Residue swaps in a small binder for an M15 family metallopeptidase

The target is an M15 family metallopeptidase from an unclassified Cryobacterium.

Target sequence: MGASKAATKMLATYQAETGRRMQSQSAYRSYATQVSVYNASVRIRGVAATDKIIARPGTSEHQTGWAIDVSALPSNCSLSTCFANTHQGKWLSANAWRFGFLLRYPANKVAVTGYSFEPWHYRFVGPYLTTEMRRTGFTTLEEFFRLPAAPSY

Starting binder, the first parent: MERRSVEEISSGGRRFRVIVEKEDGIVRITVEINGNTTTFPLPDEFDESDEEILEIMASVLKQF

The two are predicted to dock like this:
């Protein structure tokens, strides 16, 4: 299941289970879609012009298309740490793993991830990985894979 | 071992290997990073192909 289908399913499941709504605020783009967009532009304007306006496939984090920023409907605490305390934020923290989404930058893990708490920012990593991380109690990819911690701040 | 798919990924100056194996009807995913290995099962409810699994893992590992 791709990230787009998983996100759609997660948002729809939230509404079906609770009667409340949430939405994705950030665009994502799969590698295949980025290849298509890039090549179409190259055919029209050539490589040099395309490189000024469209990133080559695989060259930026946005081109992976695997992360979303979630917000409540109606709007409440968008892109803010108070999102963690909304019904949507609480449901996501308990349920996003079912759909392969990981809270990428959890609270109190700045030294590990290099980023402050972002309760709205979910990354698709696949349900097998989220299931195992939940089973083992690891909340960061860095800890789960035993990677070096980010520099201390 | 009924199947094995292997992909190597280089990102951030590190090498990663992703290995998908099936043995005795169980599919397992192993991620190897600088000599550290992490192995976890593919739960029965998931029917992704090896190629799909490798694509997702490559996406995850390119973050590092």
């Amino acid at each position: 299941m791709g990230a787009s289908k998983a996100a759609t399913k997660m948002l729809a499941t939230y509404q079906a289970e609770t009667g409340r709504r949430m939405q994705s605020q950030s665009a994502y783009r799969s590698y295949a879609t980025q290849v298509s967009v890039y090549n179409a532009s190259v055919r029209i304007r050539g490589v040099a012009a395309t490189d000024k306006i469209i990133a080559r496939p695989g060259t930026s984090e946005h081109q992976t298309g695997w992360a979303i920023d979630v917000s409540a409907l109606p709007s409440n605490c968008s892109l803010s740490t108070c999102f963690a305390n909304t019904h949507q934020g609480k449901w996501l923290s308990a349920n996003a793993w079912r759909f392969g989404f990981l809270l990428r930058y959890p609270a109190n893990k700045v030294a590990v991830t290099g980023y402050s708490f972002e309760p709205w920012h979910y990354r698709f990593v696949g349900p097998y990985l989220t299931t195992e991380m939940r089973r083992t109690g690891f909340t960061t990819l860095e800890e789960f894979f035993r990677l070096p911690a980010a520099p201390s701040y | 071992m009924e199947r094995r798919s292997v992909e190597e990924i280089s990102s951030g100056g590190r090498r990663f290997r992703v290995i998908v194996e099936k043995e005795d009807g169980i599919v397992r995913i192993t991620v190897e990073i600088n000599g550290n290995t992490t192995t976890f099962p593919l739960p029965d409810e998931f029917d992704e192909s090896d190629e799909e699994i490798l694509e997702i893992m490559a996406s995850v590992l390119k973050q590092f």

Structures and binding outcomes alike are computed by a structure prediction model, not measured in a lab.

Start with the binder's Phe16, on strand 2, which only grazes the target's Leu147. Is predicted binding impaired by p.Phe16Tyr?

Result: No, it's preserved, by the model's estimate. Tyr16 has no lasting contact with the target, and the parent stays as it was. The likely reason is that Phe16 contributes little to begin with, so adding a hydroxyl there costs little.

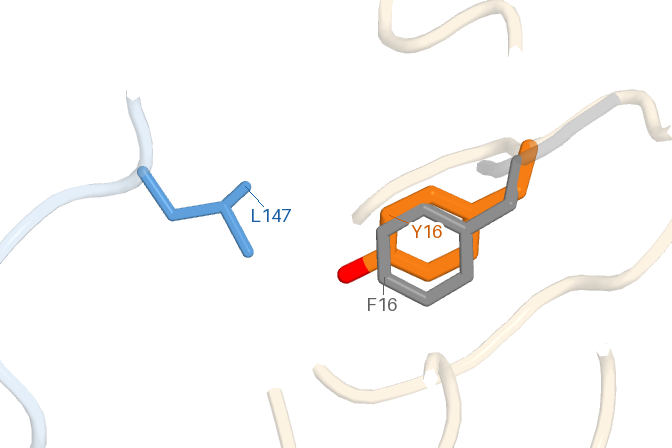
Close-up of p.Phe16Tyr near the target's Leu147, with the old side chain in gray, the new one in orange and the target's residue in blue. The close-ups each come from a single predicted structure, whose polar contacts are dashed; the text goes by what most predictions agree on, which may be fewer bonds.

Now four swaps at once, three on strand 4 and one in the loop after it. In the parent, Thr38 sits against the target's Phe144 and Phe145; Phe40 covers Tyr128, Leu129, Glu132 and Phe144; Pro41 brushes Tyr128 and Glu132; and Phe46 rests on Pro127 and Tyr128. Classify the predicted effect of p.Thr38Trp + p.Phe40Arg + p.Pro41Arg + p.Phe46Val on binding to the target as increased, decreased, or unchanged.

Result: Decreased, according to the prediction. The model finds no placement it trusts for this design, so there are no new contacts to read, and the parent is kept. Putting charge where an aromatic ring met mostly apolar neighbors may be part of the trouble, but the four swaps can't be separated.

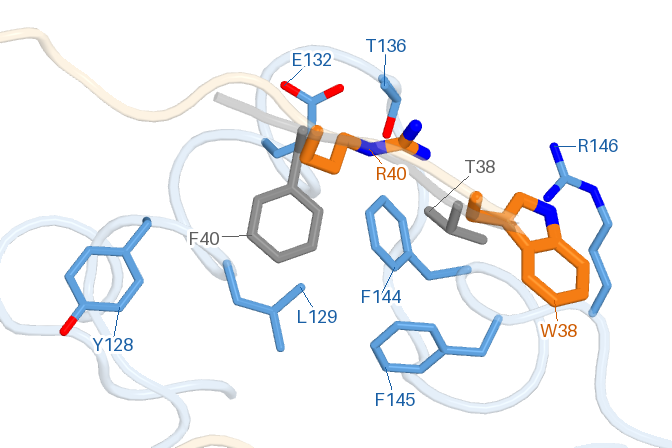
Close-up of p.Phe40Arg and p.Thr38Trp, laid onto the earlier design's pose, with the target's Tyr128, Leu129, Glu132, Phe144 and Phe145 among the residues drawn.

The next design changes both faces of the interface. Val31, on strand 3, touches the target's Phe145, and Phe46 still lies on Pro127 and Tyr128. On the helix, Gln63 hydrogen-bonds to Arg104 and rests on Arg123, while Phe64, just past the helix, covers Leu141, Glu142 and Leu147. Is the predicted effect of p.Val31Leu + p.Phe46Tyr + p.Gln63Ala + p.Phe64Met on affinity positive, negative, or null?

Result: Negative, as modelled. Again the binder has no trustworthy placement, and the parent remains. Alanine cannot make the side-chain hydrogen bond that glutamine made to Arg104, which may contribute, though the other three swaps could matter as much.

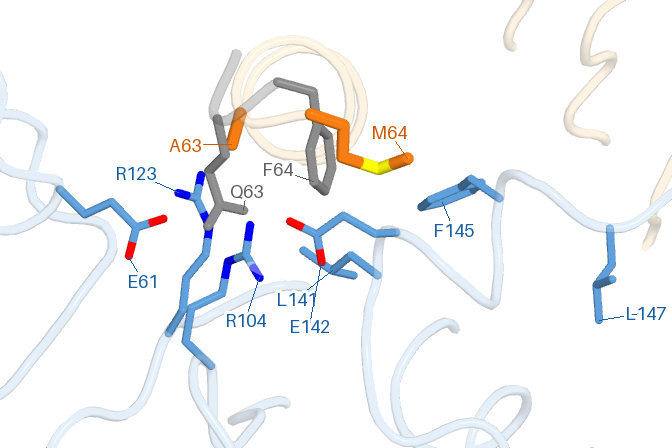
Close-up of p.Phe64Met and p.Gln63Ala, with the target's Arg104, Arg123, Leu141, Glu142 and Leu147 among the residues drawn.

Take a single, gentle change. Ile33, on strand 3, packs against the target's Phe145 and Leu147. Does the binder bind the target better, in the model's view, with p.Ile33Val?

Result: No, about the same is predicted, and the parent is unchanged. Val33 keeps Leu147 but gives up Phe145, which the binder's Met57 now reaches instead. Valine is still apolar and only slightly smaller, which probably explains why so little is lost.

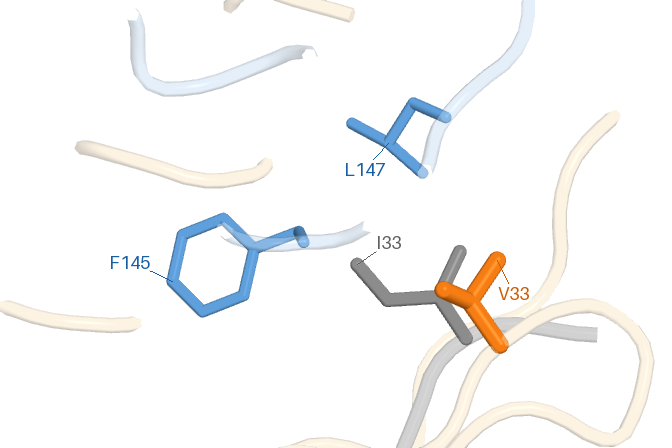
Close-up of p.Ile33Val beside the target's Phe145 and Leu147.

What if the helix is repacked and its end made polar? Arg14, on strand 2, just brushes the target's Pro148. Ile56 packs on Phe124 and Val125, Met57 on Leu129, and Phe64 on Leu141, Glu142 and Leu147. Does p.Arg14Glu + p.Ile56Leu + p.Met57Leu + p.Phe64Asn disrupt the binder's predicted association with the target?

Result: No, association is expected to be unaffected, and the parent stands. Leu56 spreads over Trp66, Phe124, Val125 and Tyr128, and Leu57 moves to Tyr128. Asn64 only skims Arg104 and Glu142, and Glu14 finds no lasting partner. The broader apolar contact of Leu56 may offset the loss at position 64, but this mixture cannot prove it.

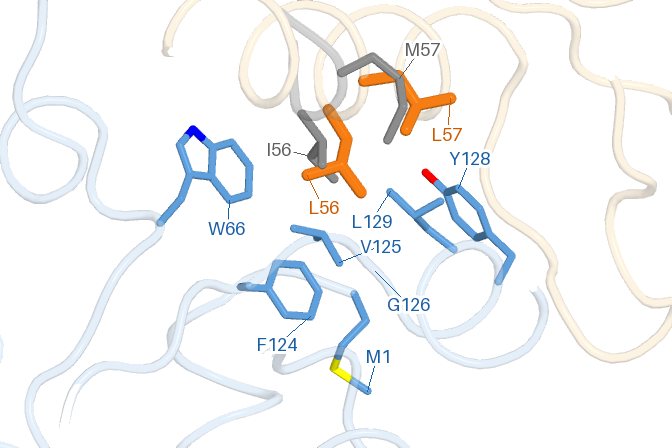
Close-up of p.Ile56Leu and p.Met57Leu, with the target's Trp66, Phe124, Val125, Tyr128 and Leu129 among the residues drawn.

Another four-way design keeps Val31 and Phe64 in play. Val31 touches Phe145 of the target, Leu42 on strand 4 packs on Tyr128, Leu61 on the helix grazes Phe145, and Phe64 covers Leu141, Glu142 and Leu147. Is predicted binding to the target diminished in the p.Val31Thr + p.Leu42Asn + p.Leu61Val + p.Phe64His variant?

Result: Yes, greatly diminished, the model says. No dependable placement survives, and the parent is retained. Two apolar strand residues become polar opposite aromatic target residues, a plausible cost, but the blame cannot be assigned to any one swap.

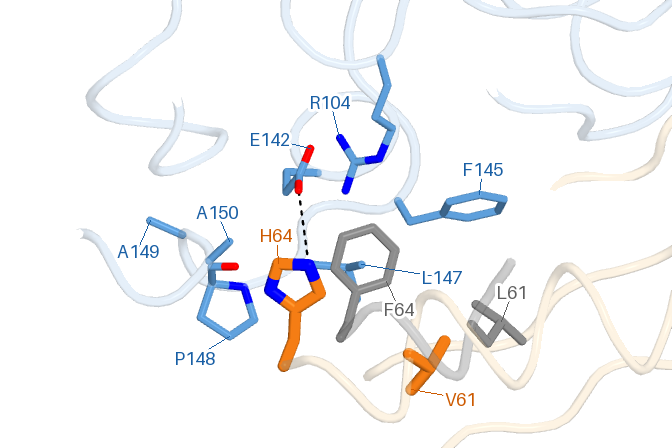
Close-up of p.Phe64His and p.Leu61Val, with the target's Arg104, Glu142, Phe145, Leu147 and Pro148 among the residues drawn.

Phe64 has so far changed only in company. Here it changes alone, giving up a ring that packs on the target's Leu141, Glu142 and Leu147. Is predicted binding impaired by p.Phe64Ala?

Result: Yes, impaired, in the model's estimate. The binder loses its confident placement, and the parent stays. With nothing else altered, the loss belongs to this position. Alanine is probably too small to fill the space the ring occupied.

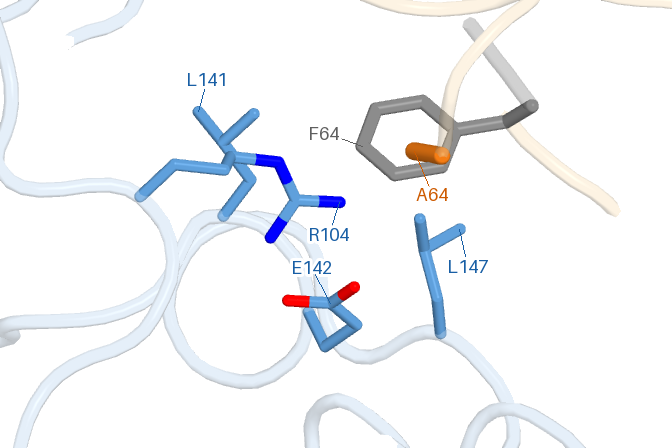
Close-up of p.Phe64Ala beside the target's Arg104, Leu141, Glu142 and Leu147.

Could a long side chain do what a small one might not? The same Phe64, with the same three target contacts, is exchanged for arginine. Classify the predicted effect of p.Phe64Arg on binding to the target as increased, decreased, or unchanged.

Result: Decreased, by prediction, with no reliable placement to inspect and no change of parent. Length alone doesn't replace the ring. Arginine brings a positive charge to a site where two of the three old contacts are leucines, and the nearby Glu142 does not appear to make up for it.

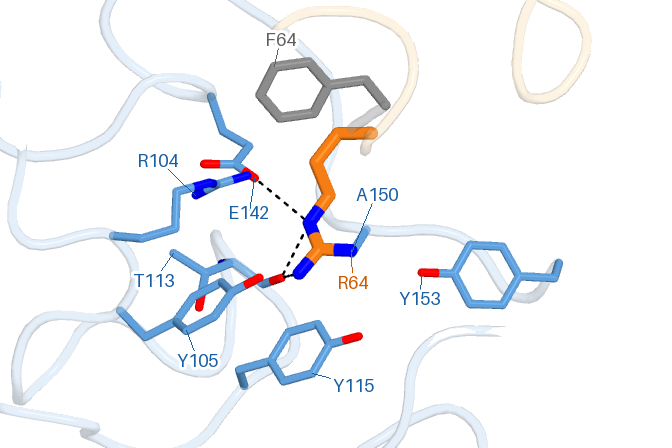
Close-up of p.Phe64Arg, with the target's Arg104, Tyr105, Tyr115, Glu142 and Ala150 among the residues drawn.

Ile33 returns, now with three partners. It packs on the target's Phe145 and Leu147, Thr38 on Phe144 and Phe145, Ile53 on Tyr128, and Met57 on Leu129. Is the predicted effect of p.Ile33Val + p.Thr38Tyr + p.Ile53Thr + p.Met57Tyr on affinity positive, negative, or null?

Result: Negative, as computed, and the parent holds its place. The model offers no firm pose. Since p.Ile33Val was neutral by itself in this same parent, the loss more likely comes from the other swaps or their combination. Bulky tyrosines in place of threonine and methionine might not fit, but that is untested singly.

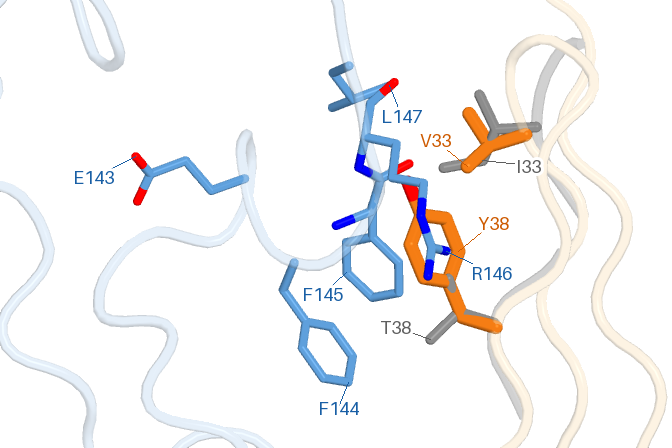
Close-up of p.Thr38Tyr and p.Ile33Val, laid onto the earlier design's pose, near the target's Phe144, Phe145, Arg146 and Leu147.

Next, strand 4 loses a ring and gains a charge. Phe40 covers the target's Tyr128, Leu129, Glu132 and Phe144, and Leu42 packs on Tyr128. Arg14 and Leu61 barely graze Pro148 and Phe145. Does the binder bind the target better, by prediction, with p.Arg14Lys + p.Phe40Ala + p.Leu42Glu + p.Leu61Lys?

Result: No, worse is predicted. The pose is lost from confidence, and the parent carries on. Alanine removes most of the bulk at position 40 and glutamate puts charge where leucine met an aromatic ring; either could hurt, and the design doesn't say which does.

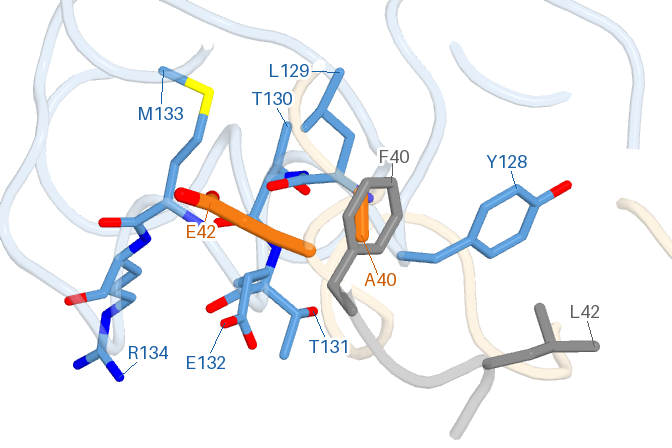
Close-up of p.Phe40Ala and p.Leu42Glu, laid onto the earlier design's pose, with the target's Tyr128, Leu129, Thr131 and Glu132 among the residues drawn.

Between those two strand residues sits Pro41, which only brushes the target's Tyr128 and Glu132. Does p.Pro41Ser disrupt the binder's predicted association with the target?

Result: No, association is strongly promoted, in the model's judgment, and the design with Ser41 becomes the parent. Ser41 itself has no steady contact. Instead, Val27 now packs on Tyr128, Leu42 reaches Thr131, and Asp44 hydrogen-bonds to Tyr128, while Glu48 loses its hydrogen bond to the backbone of Met1. The direct contacts don't explain so large a gain. One inference is that serine, free of proline's rigid ring, lets the strand settle better.

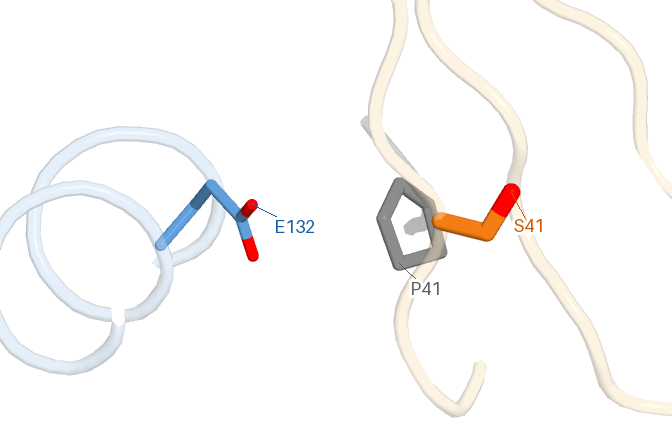
Close-up of p.Pro41Ser near the target's Glu132.

With Ser41 in place, look at the helix side. Glu48 rests on the target's Pro127 and Tyr128, Glu55 on Trp66, and Val60 on Val125 and Leu141. Gln63 packs on the target's Glu61 and hydrogen-bonds to Arg104 and Arg123. Is predicted binding to the target diminished in the p.Glu48Asp + p.Glu55Ala + p.Val60Ile + p.Gln63Arg variant?

Result: Yes, diminished, as modelled, so the parent stays. Asp48 and Ala55 keep only glancing contact, while Ile60 holds both of valine's partners. Arg63 forms a salt bridge with the target's Glu61 and bonds to the backbone of Thr59, but lies near Arg104. That repulsion between like charges may contribute, alongside the thinner contacts elsewhere.

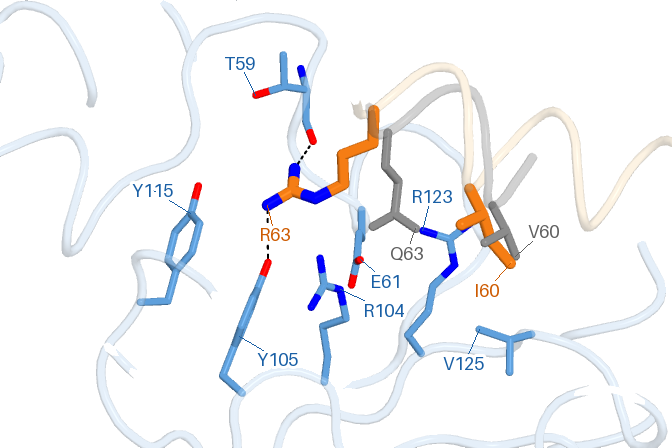
Close-up of p.Gln63Arg and p.Val60Ile, with the target's Thr59, Glu61, Arg104, Arg123 and Val125 among the residues drawn.

Glu48 can also be tried alone. It sits in the loop before the helix, against the target's Pro127 and Tyr128. Is predicted binding impaired by p.Glu48Leu?

Result: No, it's preserved, on the model's reckoning, and the parent is unchanged. Leu48 keeps both partners and adds Met1, while Glu52 hydrogen-bonds to that residue's backbone. Leucine suits apolar neighbors, which probably explains why the lost charge isn't missed; the added contacts bring no clear gain.

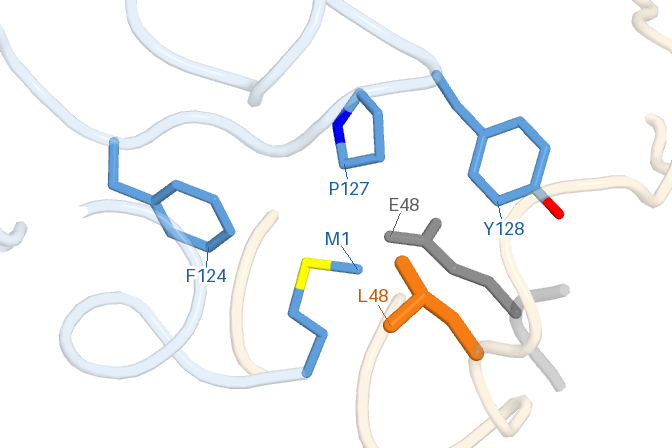
Close-up of p.Glu48Leu beside the target's Met1, Phe124, Pro127 and Tyr128.

Back to Phe64, still covering the target's Leu141, Glu142 and Leu147, but now in a parent that carries Ser41. Classify the predicted effect of p.Phe64His on binding to the target as increased, decreased, or unchanged.

Result: Increased, the prediction says, and His64 joins Ser41 in the parent. His64 holds Glu142 and Leu147 but drops Leu141. Elsewhere, Arg14 and Asn34 now pack on Pro148 and Asn36 on Arg146, while Gln63 gives up its bond to Arg104. Histidine is aromatic like phenylalanine yet more polar, which may suit a site next to Glu142.

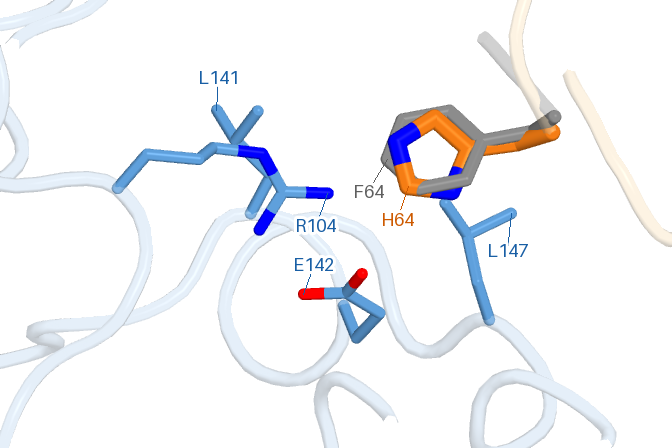
Close-up of p.Phe64His beside the target's Arg104, Leu141, Glu142 and Leu147.

Now strand 4 turns polar while the helix changes too. Phe40 packs on the target's Tyr128, Leu129, Glu132 and Phe144; Leu42 on Tyr128 and Thr131; Glu55 on Trp66. Ser59 also packs on Trp66 and hydrogen-bonds to Arg123 through both its side chain and its backbone. Is the predicted effect of p.Phe40Gln + p.Leu42Gln + p.Glu55His + p.Ser59Val on affinity positive, negative, or null?

Result: Negative, and by a large margin in the model. No confident placement remains, and the parent is kept. Two glutamines replace apolar side chains, and valine cannot make serine's side-chain hydrogen bond. Both are reasonable suspects, neither isolated.

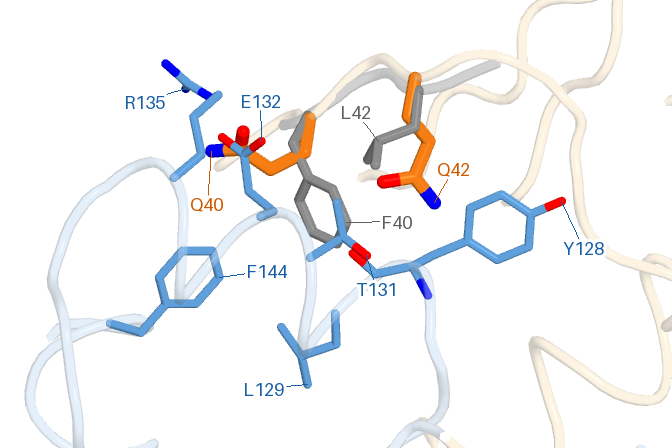
Close-up of p.Phe40Gln and p.Leu42Gln, laid onto the earlier design's pose, with the target's Tyr128, Leu129, Thr131, Glu132 and Phe144 among the residues drawn.

This design reverses one earlier swap and adds three. Ile9, on strand 1, has no steady target contact. Asn34 hydrogen-bonds to the backbone of the target's Arg146 and packs on Pro148, Leu42 packs on Tyr128 and Thr131, and His64 on Glu142 and Leu147. Does the binder bind the target better, in the prediction, with p.Ile9Glu + p.Asn34Arg + p.Leu42Val + p.His64Phe?

Result: Yes, better, as predicted. The new parent carries Glu9, Arg34, Ser41 and Val42, with phenylalanine back at 64. Arg34 lies on Leu147 and Pro148, Val42 keeps both of leucine's partners, and Phe64 regains Leu141. The backbone of Phe46 also bonds to Tyr128. The restored apolar contact may help, but credit for the gain can't be divided among the four.

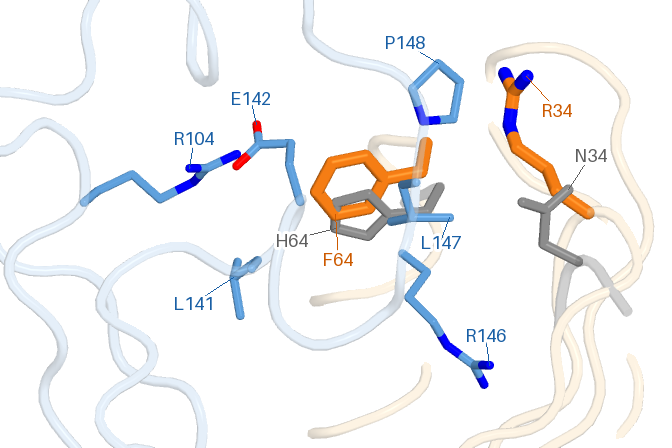
Close-up of p.His64Phe and p.Asn34Arg, with the target's Leu141, Glu142, Arg146, Leu147 and Pro148 among the residues drawn.

Does position 40 really need a ring? Phe40 now packs on the target's Leu129, Glu132 and Phe144. Does p.Phe40Leu disrupt the binder's predicted association with the target?

Result: No, association is unaffected as far as the model can tell, and the parent keeps Phe40. Leu40 meets the same three residues, though Met57 lets go of Phe145. Bulk and apolar character, rather than aromaticity, seem to be enough here.

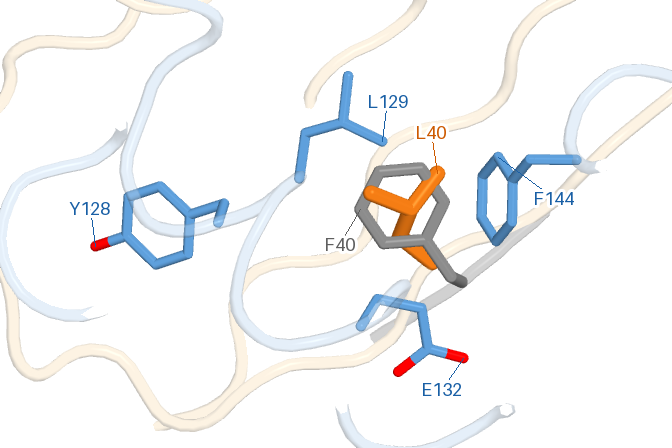
Close-up of p.Phe40Leu beside the target's Tyr128, Leu129, Glu132 and Phe144.

Four more positions change together. Ile29 and Ile53 each pack on the target's Tyr128, Ile33 packs on Leu147, and Ser59 packs on Trp66 and makes its two kinds of hydrogen bond to Arg123. Is predicted binding to the target diminished in the p.Ile29Thr + p.Ile33Met + p.Ile53Pro + p.Ser59Asp variant?

Result: Yes, diminished in the model, and the parent remains. Thr29 loses Tyr128, while Met33 and Pro53 keep their partners. Asp59 gains a salt bridge with Arg123, yet that doesn't rescue the design. Proline tends to strain a helix, so Pro53 is one possible culprit among several.

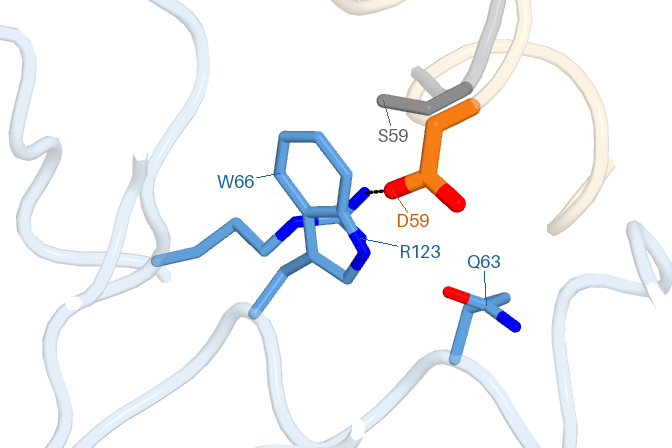
Close-up of p.Ser59Asp beside the target's Gln63, Trp66 and Arg123.

Finally, Ser59 by itself, with the same contacts to Trp66 and Arg123. Is predicted binding impaired by p.Ser59Gln?

Result: No, it's preserved, the model suggests, and the parent keeps Ser59. Gln59 still packs on Trp66, and its backbone still bonds to Arg123, but the side-chain bond to Arg123 is gone. The contacts that remain are probably enough to carry this position.

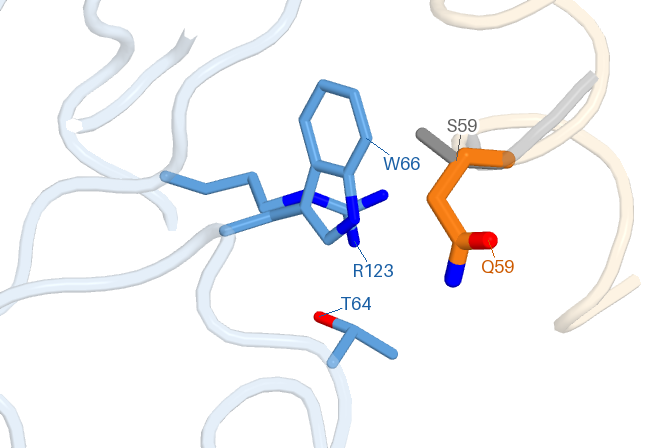
Close-up of p.Ser59Gln beside the target's Thr64, Trp66 and Arg123.

The best design overall is therefore the last parent, which differs from the start by p.Ile9Glu + p.Asn34Arg + p.Pro41Ser + p.Leu42Val and is predicted to bind far better.

Final binder: MERRSVEEESSGGRRFRVIVEKEDGIVRITVEIRGNTTTFSVPDEFDESDEEILEIMASVLKQF

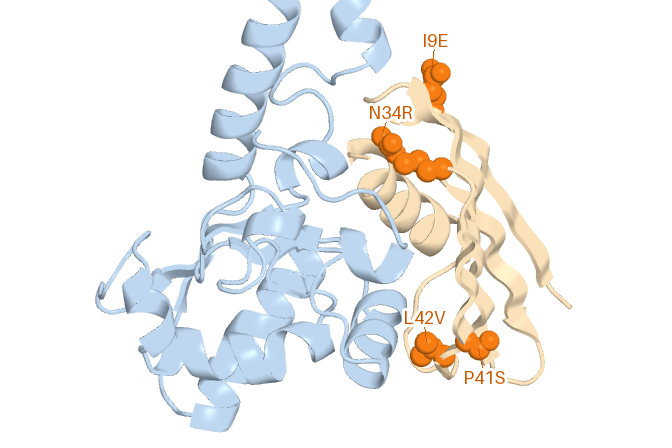
The whole final complex, with the target in pale blue, the binder in pale orange and the side chains that differ from the start shown as orange spheres.

What does this target want from a binder? The predictions favor an apolar strand face at binder positions 29, 31, 33, 40 and 42, set against the target's Tyr128, Phe144, Phe145 and Leu147. Valine is tolerated at 33 and leucine at 40, each tested alone. Position 42 works as leucine or valine. Polar or charged residues at 40 and 42 appear only in losing combinations, so avoiding them is sensible but not proven swap by swap.

Position 41 favors serine over proline, the clearest single gain, even though it works without a steady contact of its own. At 64, an aromatic side chain is the safer choice: phenylalanine and histidine both appear in improved designs, while alanine and arginine each fail alone. Asparagine was tolerated there only alongside other swaps.

On the helix, apolar residues at 53, 56, 57 and 60 meet the region around Phe124, Val125, Tyr128, Leu129 and Leu141. Position 59 accepts serine or glutamine beside Trp66 and Arg123. Keeping glutamine at 63 looks prudent, since alanine and arginine there occur only in losing mixtures. Position 48, at the edge, accepts glutamate or leucine. Above all, the predictions favor keeping the apolar core intact and being wary of charge placed within it.